The target was Glutaredoxin 2 from unclassified Nocardioides.

Target sequence: MPLIPPVHHSAGTPATGSQPAAAMRVTVVESEACHFCEDALAALSGFAQDHEFALDVVDIRSQTGQALVQRHRPSLTPLVLVDGEFFSQGRLPRRKFAKLLTARGLDG

Starting binder sequence: QMSPRATYRLAKRILKRAKNDPKFAKKISEERVARYGHRIDRFIHSGLLSPKKKKKYEKLLKYFFKYFNRIDEGGVEGLPETLAGLDEDDDD

Predicted complex (target, then binder):
Amino acid sequence: MPLIPPVHHSAGTPATGSQPAAAMRVTVVESEACHFCEDALAALSGFAQDHEFALDVVDIRSQTGQALVQRHRPSLTPLVLVDGEFFSQGRLPRRKFAKLLTARGLDG
Amino acid sequence: QMSPRATYRLAKRILKRAKNDPKFAKKISEERVARYGHRIDRFIHSGLLSPKKKKKYEKLLKYFFKYFNRIDEGGVEGLPETLAGLDEDDDD
Repeated sequence: MPLIPPVHHSAGTPATGSQPAAAMRVTVVESEACHFCEDALAALSGFAQDHEFALDVVDIRSQTGQALVQRHRPSLTPLVLVDGEFFSQGRLPRRKFAKLLTARGLDG
Repeated sequence: QMSPRATYRLAKRILKRAKNDPKFAKKISEERVARYGHRIDRFIHSGLLSPKKKKKYEKLLKYFFKYFNRIDEGGVEGLPETLAGLDEDDDD
């Protein structure tokens, strides 16, 4: 039985590594077979090339995904959170996300 | 609640109106347009469409993403050119 956790852009569990904590954490709650989710992840991957933030991808059917849906009550996927706070739902707003990076000093 | 056919026609009509009516395009929110796109996306993955209709719906969804990309670049100017191919499928 494989116990290897998914290797991904994650800073939420630094207990075994010496990885630095990111200044900003972006969480994407995605559904299966979702073009808007693919679009958001592609855009966020592009931003991550030039900016330092942690990106967590959460399946909407997971226990964590369901808890986030119950808390934030989105009507569209993907649900995007920044540091645990609602940022957007549905199509990721690129201009608003870029402005957030600038406001946090992570700019592009 | 809406059938796939009715959803397709409404979604296509919304994009056509955004293409041809600048006042409408400025007033309708990206979130509202995304709701129509999401409905199309759900039908594409529903198993309810024949392969031929699935391809037709996928083509419409690509126009939704062309719309979003154009809005990101400079708002409603350029939508008529960006969405020009939308009118060539007049089988609503």

Nothing was measured experimentally; all structures and binding effects were computational predictions.

Design 1 combined H38→Y in binder helix 3 with F68→Q in helix 4. H38 had rested against target F36, L76 and G90 and hydrogen-bonded to the T77 backbone, while F68 had touched target F36 and R91. In this model, the pair appeared to leave the binder far worse at binding than the starting design, which remained the incumbent. No reliable bound arrangement emerged, so contacts could not explain the loss.

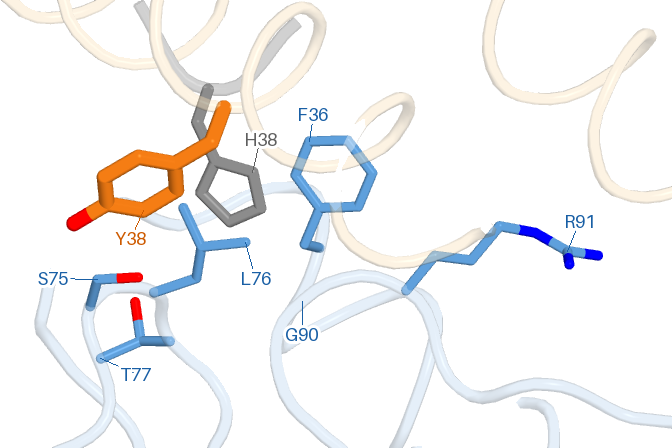
H38→Y near target F36, L76, T77 and G90, with the old side chain gray, the new one orange and target residues blue. Here and below, any dashes link polar atoms that lie close in one sampled model; a bond that most other predictions lack is treated as absent in the text.

Design 2 made F65→H and N69→Y in helix 4. F65 had lain against target H35, F36 and D39, and N69 had hydrogen-bonded to target R91. With these introduced, predicted affinity fell sharply. The binder could not be placed with confidence. A polar ring at 65 may have spoiled a hydrophobic contact, or tyrosine may have crowded its surroundings.

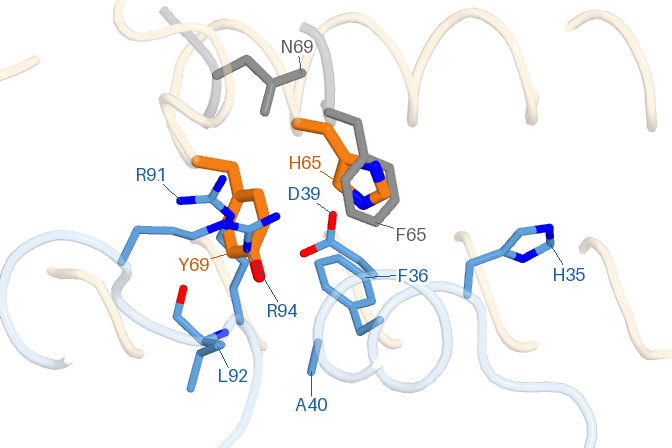
F65→H and N69→Y, laid onto the earlier design's pose, near target H35, F36, D39 and R91.

Design 3 carried D41→N and H45→P in helix 3, plus F68→W. D41 had hydrogen-bonded to the side chain and backbone of target H35, and H45 to the backbone of target A33. This variant's modelled binding was far weaker than the incumbent's, and its position on the target was unresolved. Proline tends to disrupt helices and was a plausible cause, although it was not tested alone.

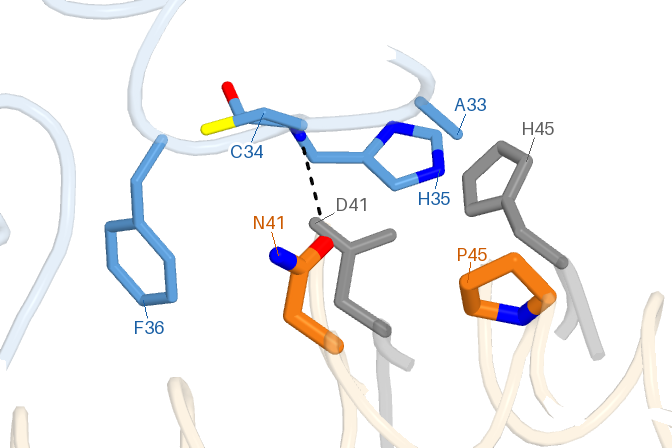
D41→N and H45→P near target A33, C34, H35 and F36.

Design 4 joined G37→L in helix 3 with F68→H and D72→E in helix 4. G37 had only grazed target F36, and D72 had formed a salt bridge with target R91. The predicted verdict was that binding worsened. L37 and binder F64 now leaned on target F36, while H68 and binder L61 lost it. E72 kept the salt bridge and reached target R94 and R95. The added contacts apparently did not repay the rearrangement around target F36.

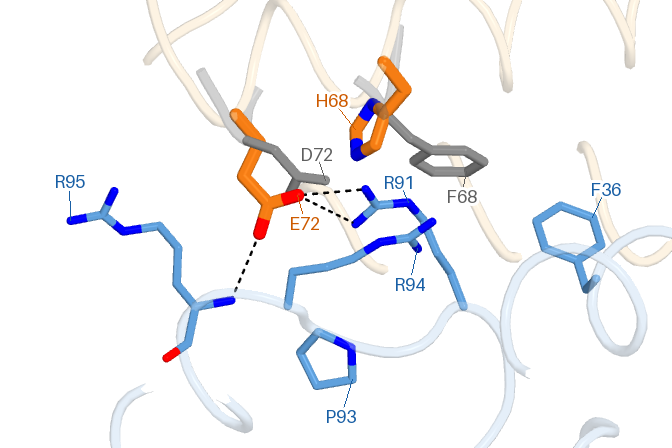
D72→E and F68→H near target F36, R91, R94 and R95.

Design 5 made H38→Y, F68→D and D72→Q, changing the histidine beside target T77 and residues that had contacted target R91. In the model, these mutations appeared to make the binder much worse at binding, with no dependable pose. Placing a charge beside the aromatic target F36 and removing the salt bridge could both have contributed.

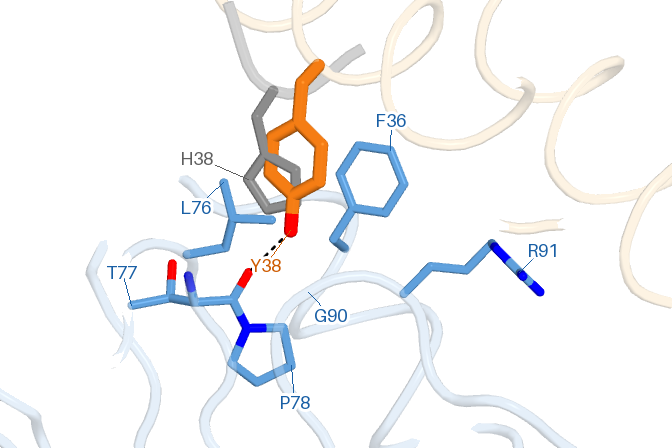
H38→Y near target F36, L76, T77, P78 and R91.

Design 6 combined A34→V and R35→T in helix 3 with F65→W. A34 had brushed target F36 and R91, while R35 had hydrogen-bonded to target S75 and touched L76. With these in place, computed affinity dropped steeply. No trustworthy complex was obtained. Tryptophan may have been too large for the space at 65, and the β-branched valine and threonine may have strained the helix.

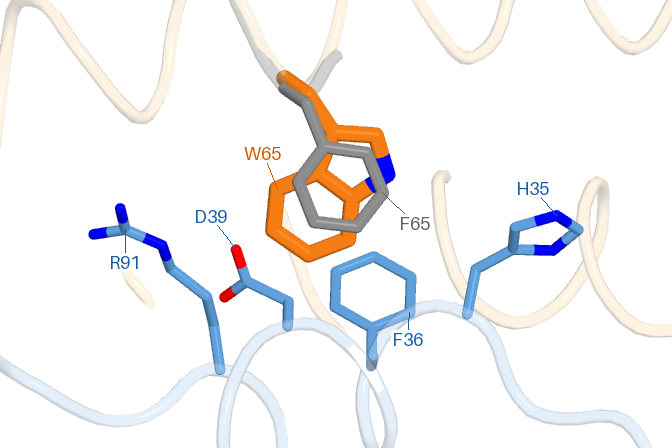
F65→W, laid onto the earlier design's pose, near target H35, F36, D39 and R91.

Design 7 made only N69→Q, lengthening the amide that had hydrogen-bonded to target R91. Its predicted binding was on par with that of the incumbent, which was retained. Q69 scarcely reached the arginine, suggesting that this hydrogen bond contributed little, as often happens when water can take a partner's place.

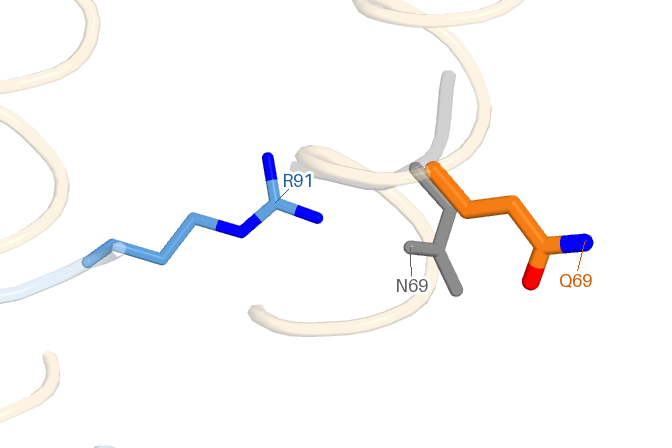
N69→Q beside target R91.

Design 8 paired F65→A, at the ring against target H35, F36 and D39, with D72→E, at the salt bridge to target R91. The computed verdict was that binding worsened greatly, and the pose was uncertain. Because E72 had kept its salt bridge in design 4, the loss of hydrophobic bulk at 65 seemed the likelier cause.

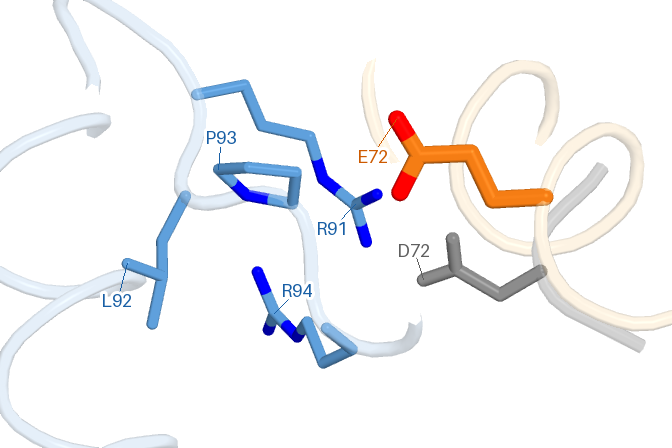
D72→E, laid onto the earlier design's pose, near target R91, L92, P93 and R94.

Design 9 isolated F68→W, enlarging the ring that had touched target F36 and R91. In this model, the mutation appeared to leave the binder worse at binding. W68 lay against target R91 and made a backbone hydrogen bond with it, but no longer touched target F36. The bulky indole probably fitted this site poorly.

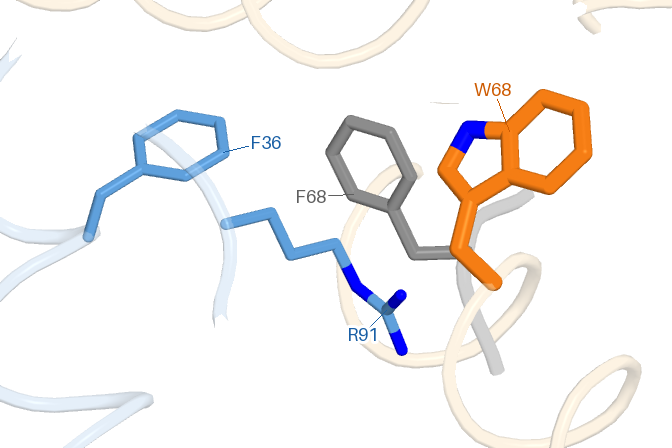
F68→W near target F36 and R91.

Design 10 made A34→S and F65→L, where A34 had skimmed target F36 and R91 and F65 had covered target H35, F36 and D39. With both introduced, predicted affinity held steady, and the incumbent stayed. S34 touched target G90 and hydrogen-bonded to the R91 backbone, while L65 kept the old partners and added target R91. Binder N69 gained hydrogen bonds to target D39 and R94, but binder H38 lost target G90 and binder F68 lost target F36. Leucine seemed an adequate substitute for the ring, at least alongside S34.

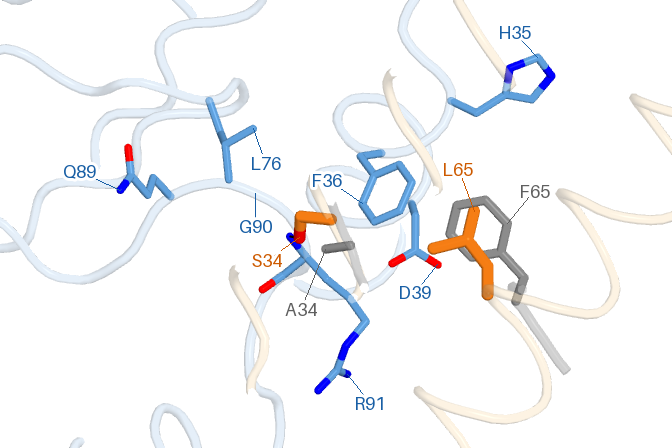
F65→L and A34→S near target H35, F36, D39, G90 and R91.

Design 11 combined F68→L, facing target F36 and R91, with T82→I in helix 5, where the threonine had made no lasting target contact. This variant's modelled binding was stronger than the incumbent's, and both mutations were carried forward. L68 kept the same partners, and I82 stayed off the interface, so the contacts did not explain the gain. Leucine may have fitted more comfortably, or isoleucine may have helped the binder's own fold.

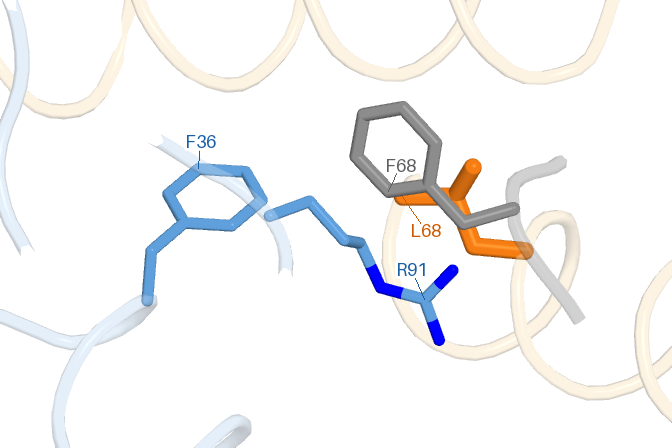
F68→L near target F36 and R91.

Design 12 added E30→D and A34→N in helix 3 and L61→V in helix 4. E30 had formed a salt bridge with target R91, A34 had made only glancing contact, and L61 had rested on target H35 and F36. The predicted verdict was that binding improved, and this became the incumbent. N34 hydrogen-bonded to the target R91 backbone, D30 disengaged, and V61 hardly reached the target. Binder H38 exchanged a hydrogen bond to the backbone of target R91 for one to that of T77. Binder F65 and D72 settled against target R91, while D72 lost a salt bridge with target R94. Gripping the loop's backbone may have outweighed the lost charge pairs, though no mutation was isolated.

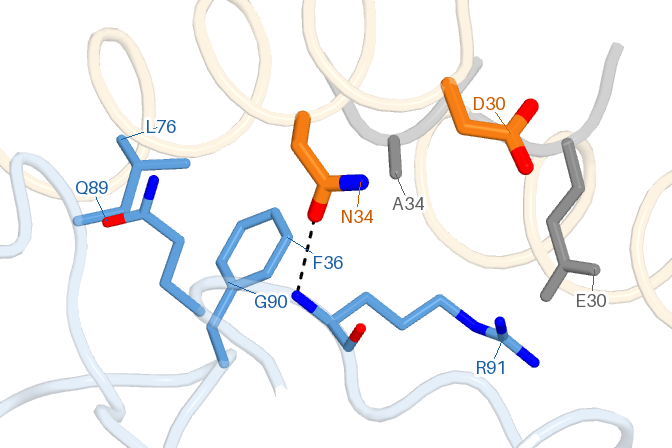
A34→N and E30→D near target F36, Q89, G90 and R91.

Design 13 made V61→E, replacing a valine that had only grazed target H35 and F36. In the model, this appeared to leave the binder better at binding, and it became the new incumbent. E61 lay against target H35 and hydrogen-bonded to it, and binder H45 now did the same. The longer side chain probably supplied both the reach and the acceptor that suited the target's imidazole.

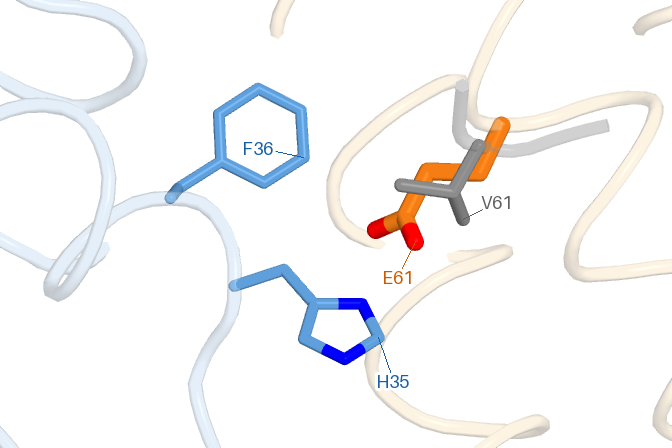
V61→E near target H35 and F36.

Design 14 carried V33→I in helix 3 with K53→L and L68→F in helix 4. V33 and K53 had made no persistent target contact, and L68 by then touched only target R91. With these introduced, predicted affinity fell, and none was kept. F68 regained target F36, while I33 and L53 stayed clear. Binder N34 gained contacts with target L76 and Q89, and binder R35 with target S75, but binder D72 lost its packing against target R91 and P93 and its hydrogen bond to the R95 backbone. The larger ring may have displaced that part of helix 4, although effects of the other mutations could not be excluded.

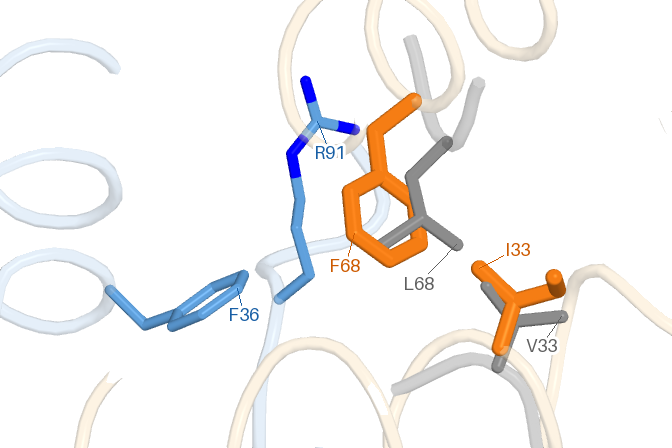
L68→F and V33→I, with target F36 and R91.

Design 15 tested H38→Y alone. H38 had nestled against target L76 and T77, hydrogen-bonding to the latter's backbone and side chain. The variant's computed binding was on par with the incumbent's, so histidine stayed. Y38 lost the backbone bond, kept the other contacts and added target F36, perhaps an even trade. This suggested that the accompanying mutations mattered more in designs 1 and 5, though the surrounding sequence had since changed.

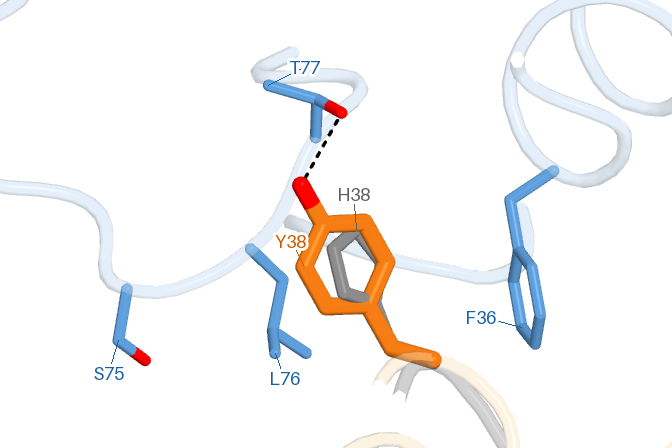
H38→Y near target F36, S75, L76 and T77.

Design 16 made K54→R in helix 4, at a lysine with no sustained target contact. The predicted verdict was that binding held steady, and the incumbent stood. R54 also stayed away from the target, so exchanging one positive side chain for another probably changed little.

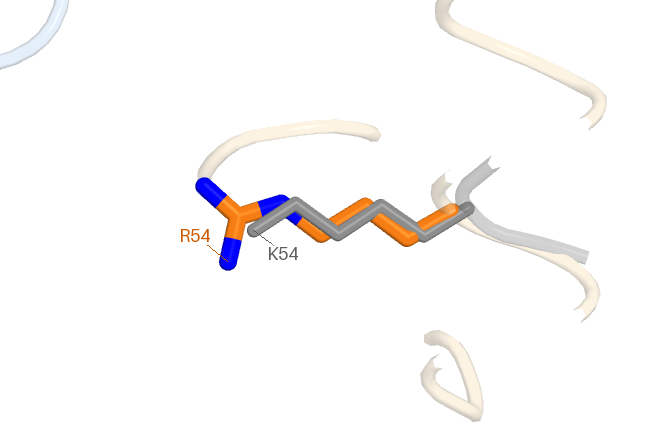
K54→R, with no target residue close enough to be drawn.

The best overall was design 13, which carried E30→D, A34→N, L61→E, F68→L and T82→I and was predicted to bind far better than the start, with a confidently modelled interface.

Final binder sequence: QMSPRATYRLAKRILKRAKNDPKFAKKISDERVNRYGHRIDRFIHSGLLSPKKKKKYEKLEKYFFKYLNRIDEGGVEGLPEILAGLDEDDDD

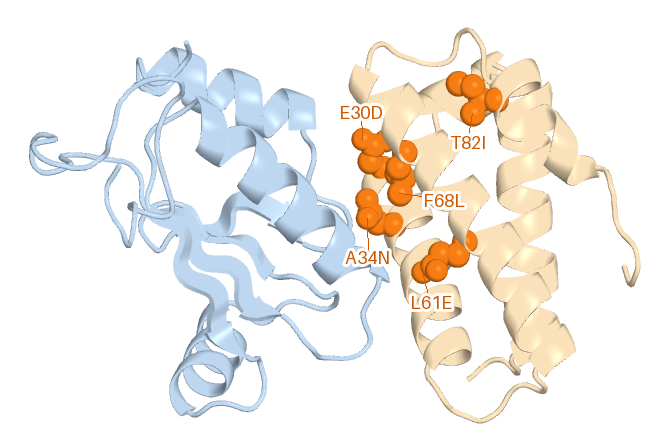
The whole final complex, with the target pale blue, the binder pale orange and side chains that differ from the start as orange spheres.

Taken together, the predictions favored a binder whose helices 3 and 4 engaged target H35 and F36 and the loops around target T77 and R91. Target H35 was best served by hydrogen-bonding side chains, namely binder D41, H45 and E61, with the clearest evidence for glutamate over valine at 61. The loops suited polar groups able to reach them: binder N34 at the target R91 backbone, histidine or tyrosine at 38 beside target T77, and an acidic D72 pairing with target R91 and bonding to the backbone of target R94 and R95.

For packing, the predictions favored a substantial hydrophobic side chain at binder position 65, phenylalanine or possibly leucine, and leucine at 68. They disfavored tryptophan at 68. Designs with polar or charged residues at 68, alanine, histidine or tryptophan at 65, or proline at 45 also fared poorly, though always alongside other mutations. The salt bridge from binder E30 and the hydrogen bond from binder N69 appeared dispensable, and simply adding contacts did not ensure stronger predicted binding.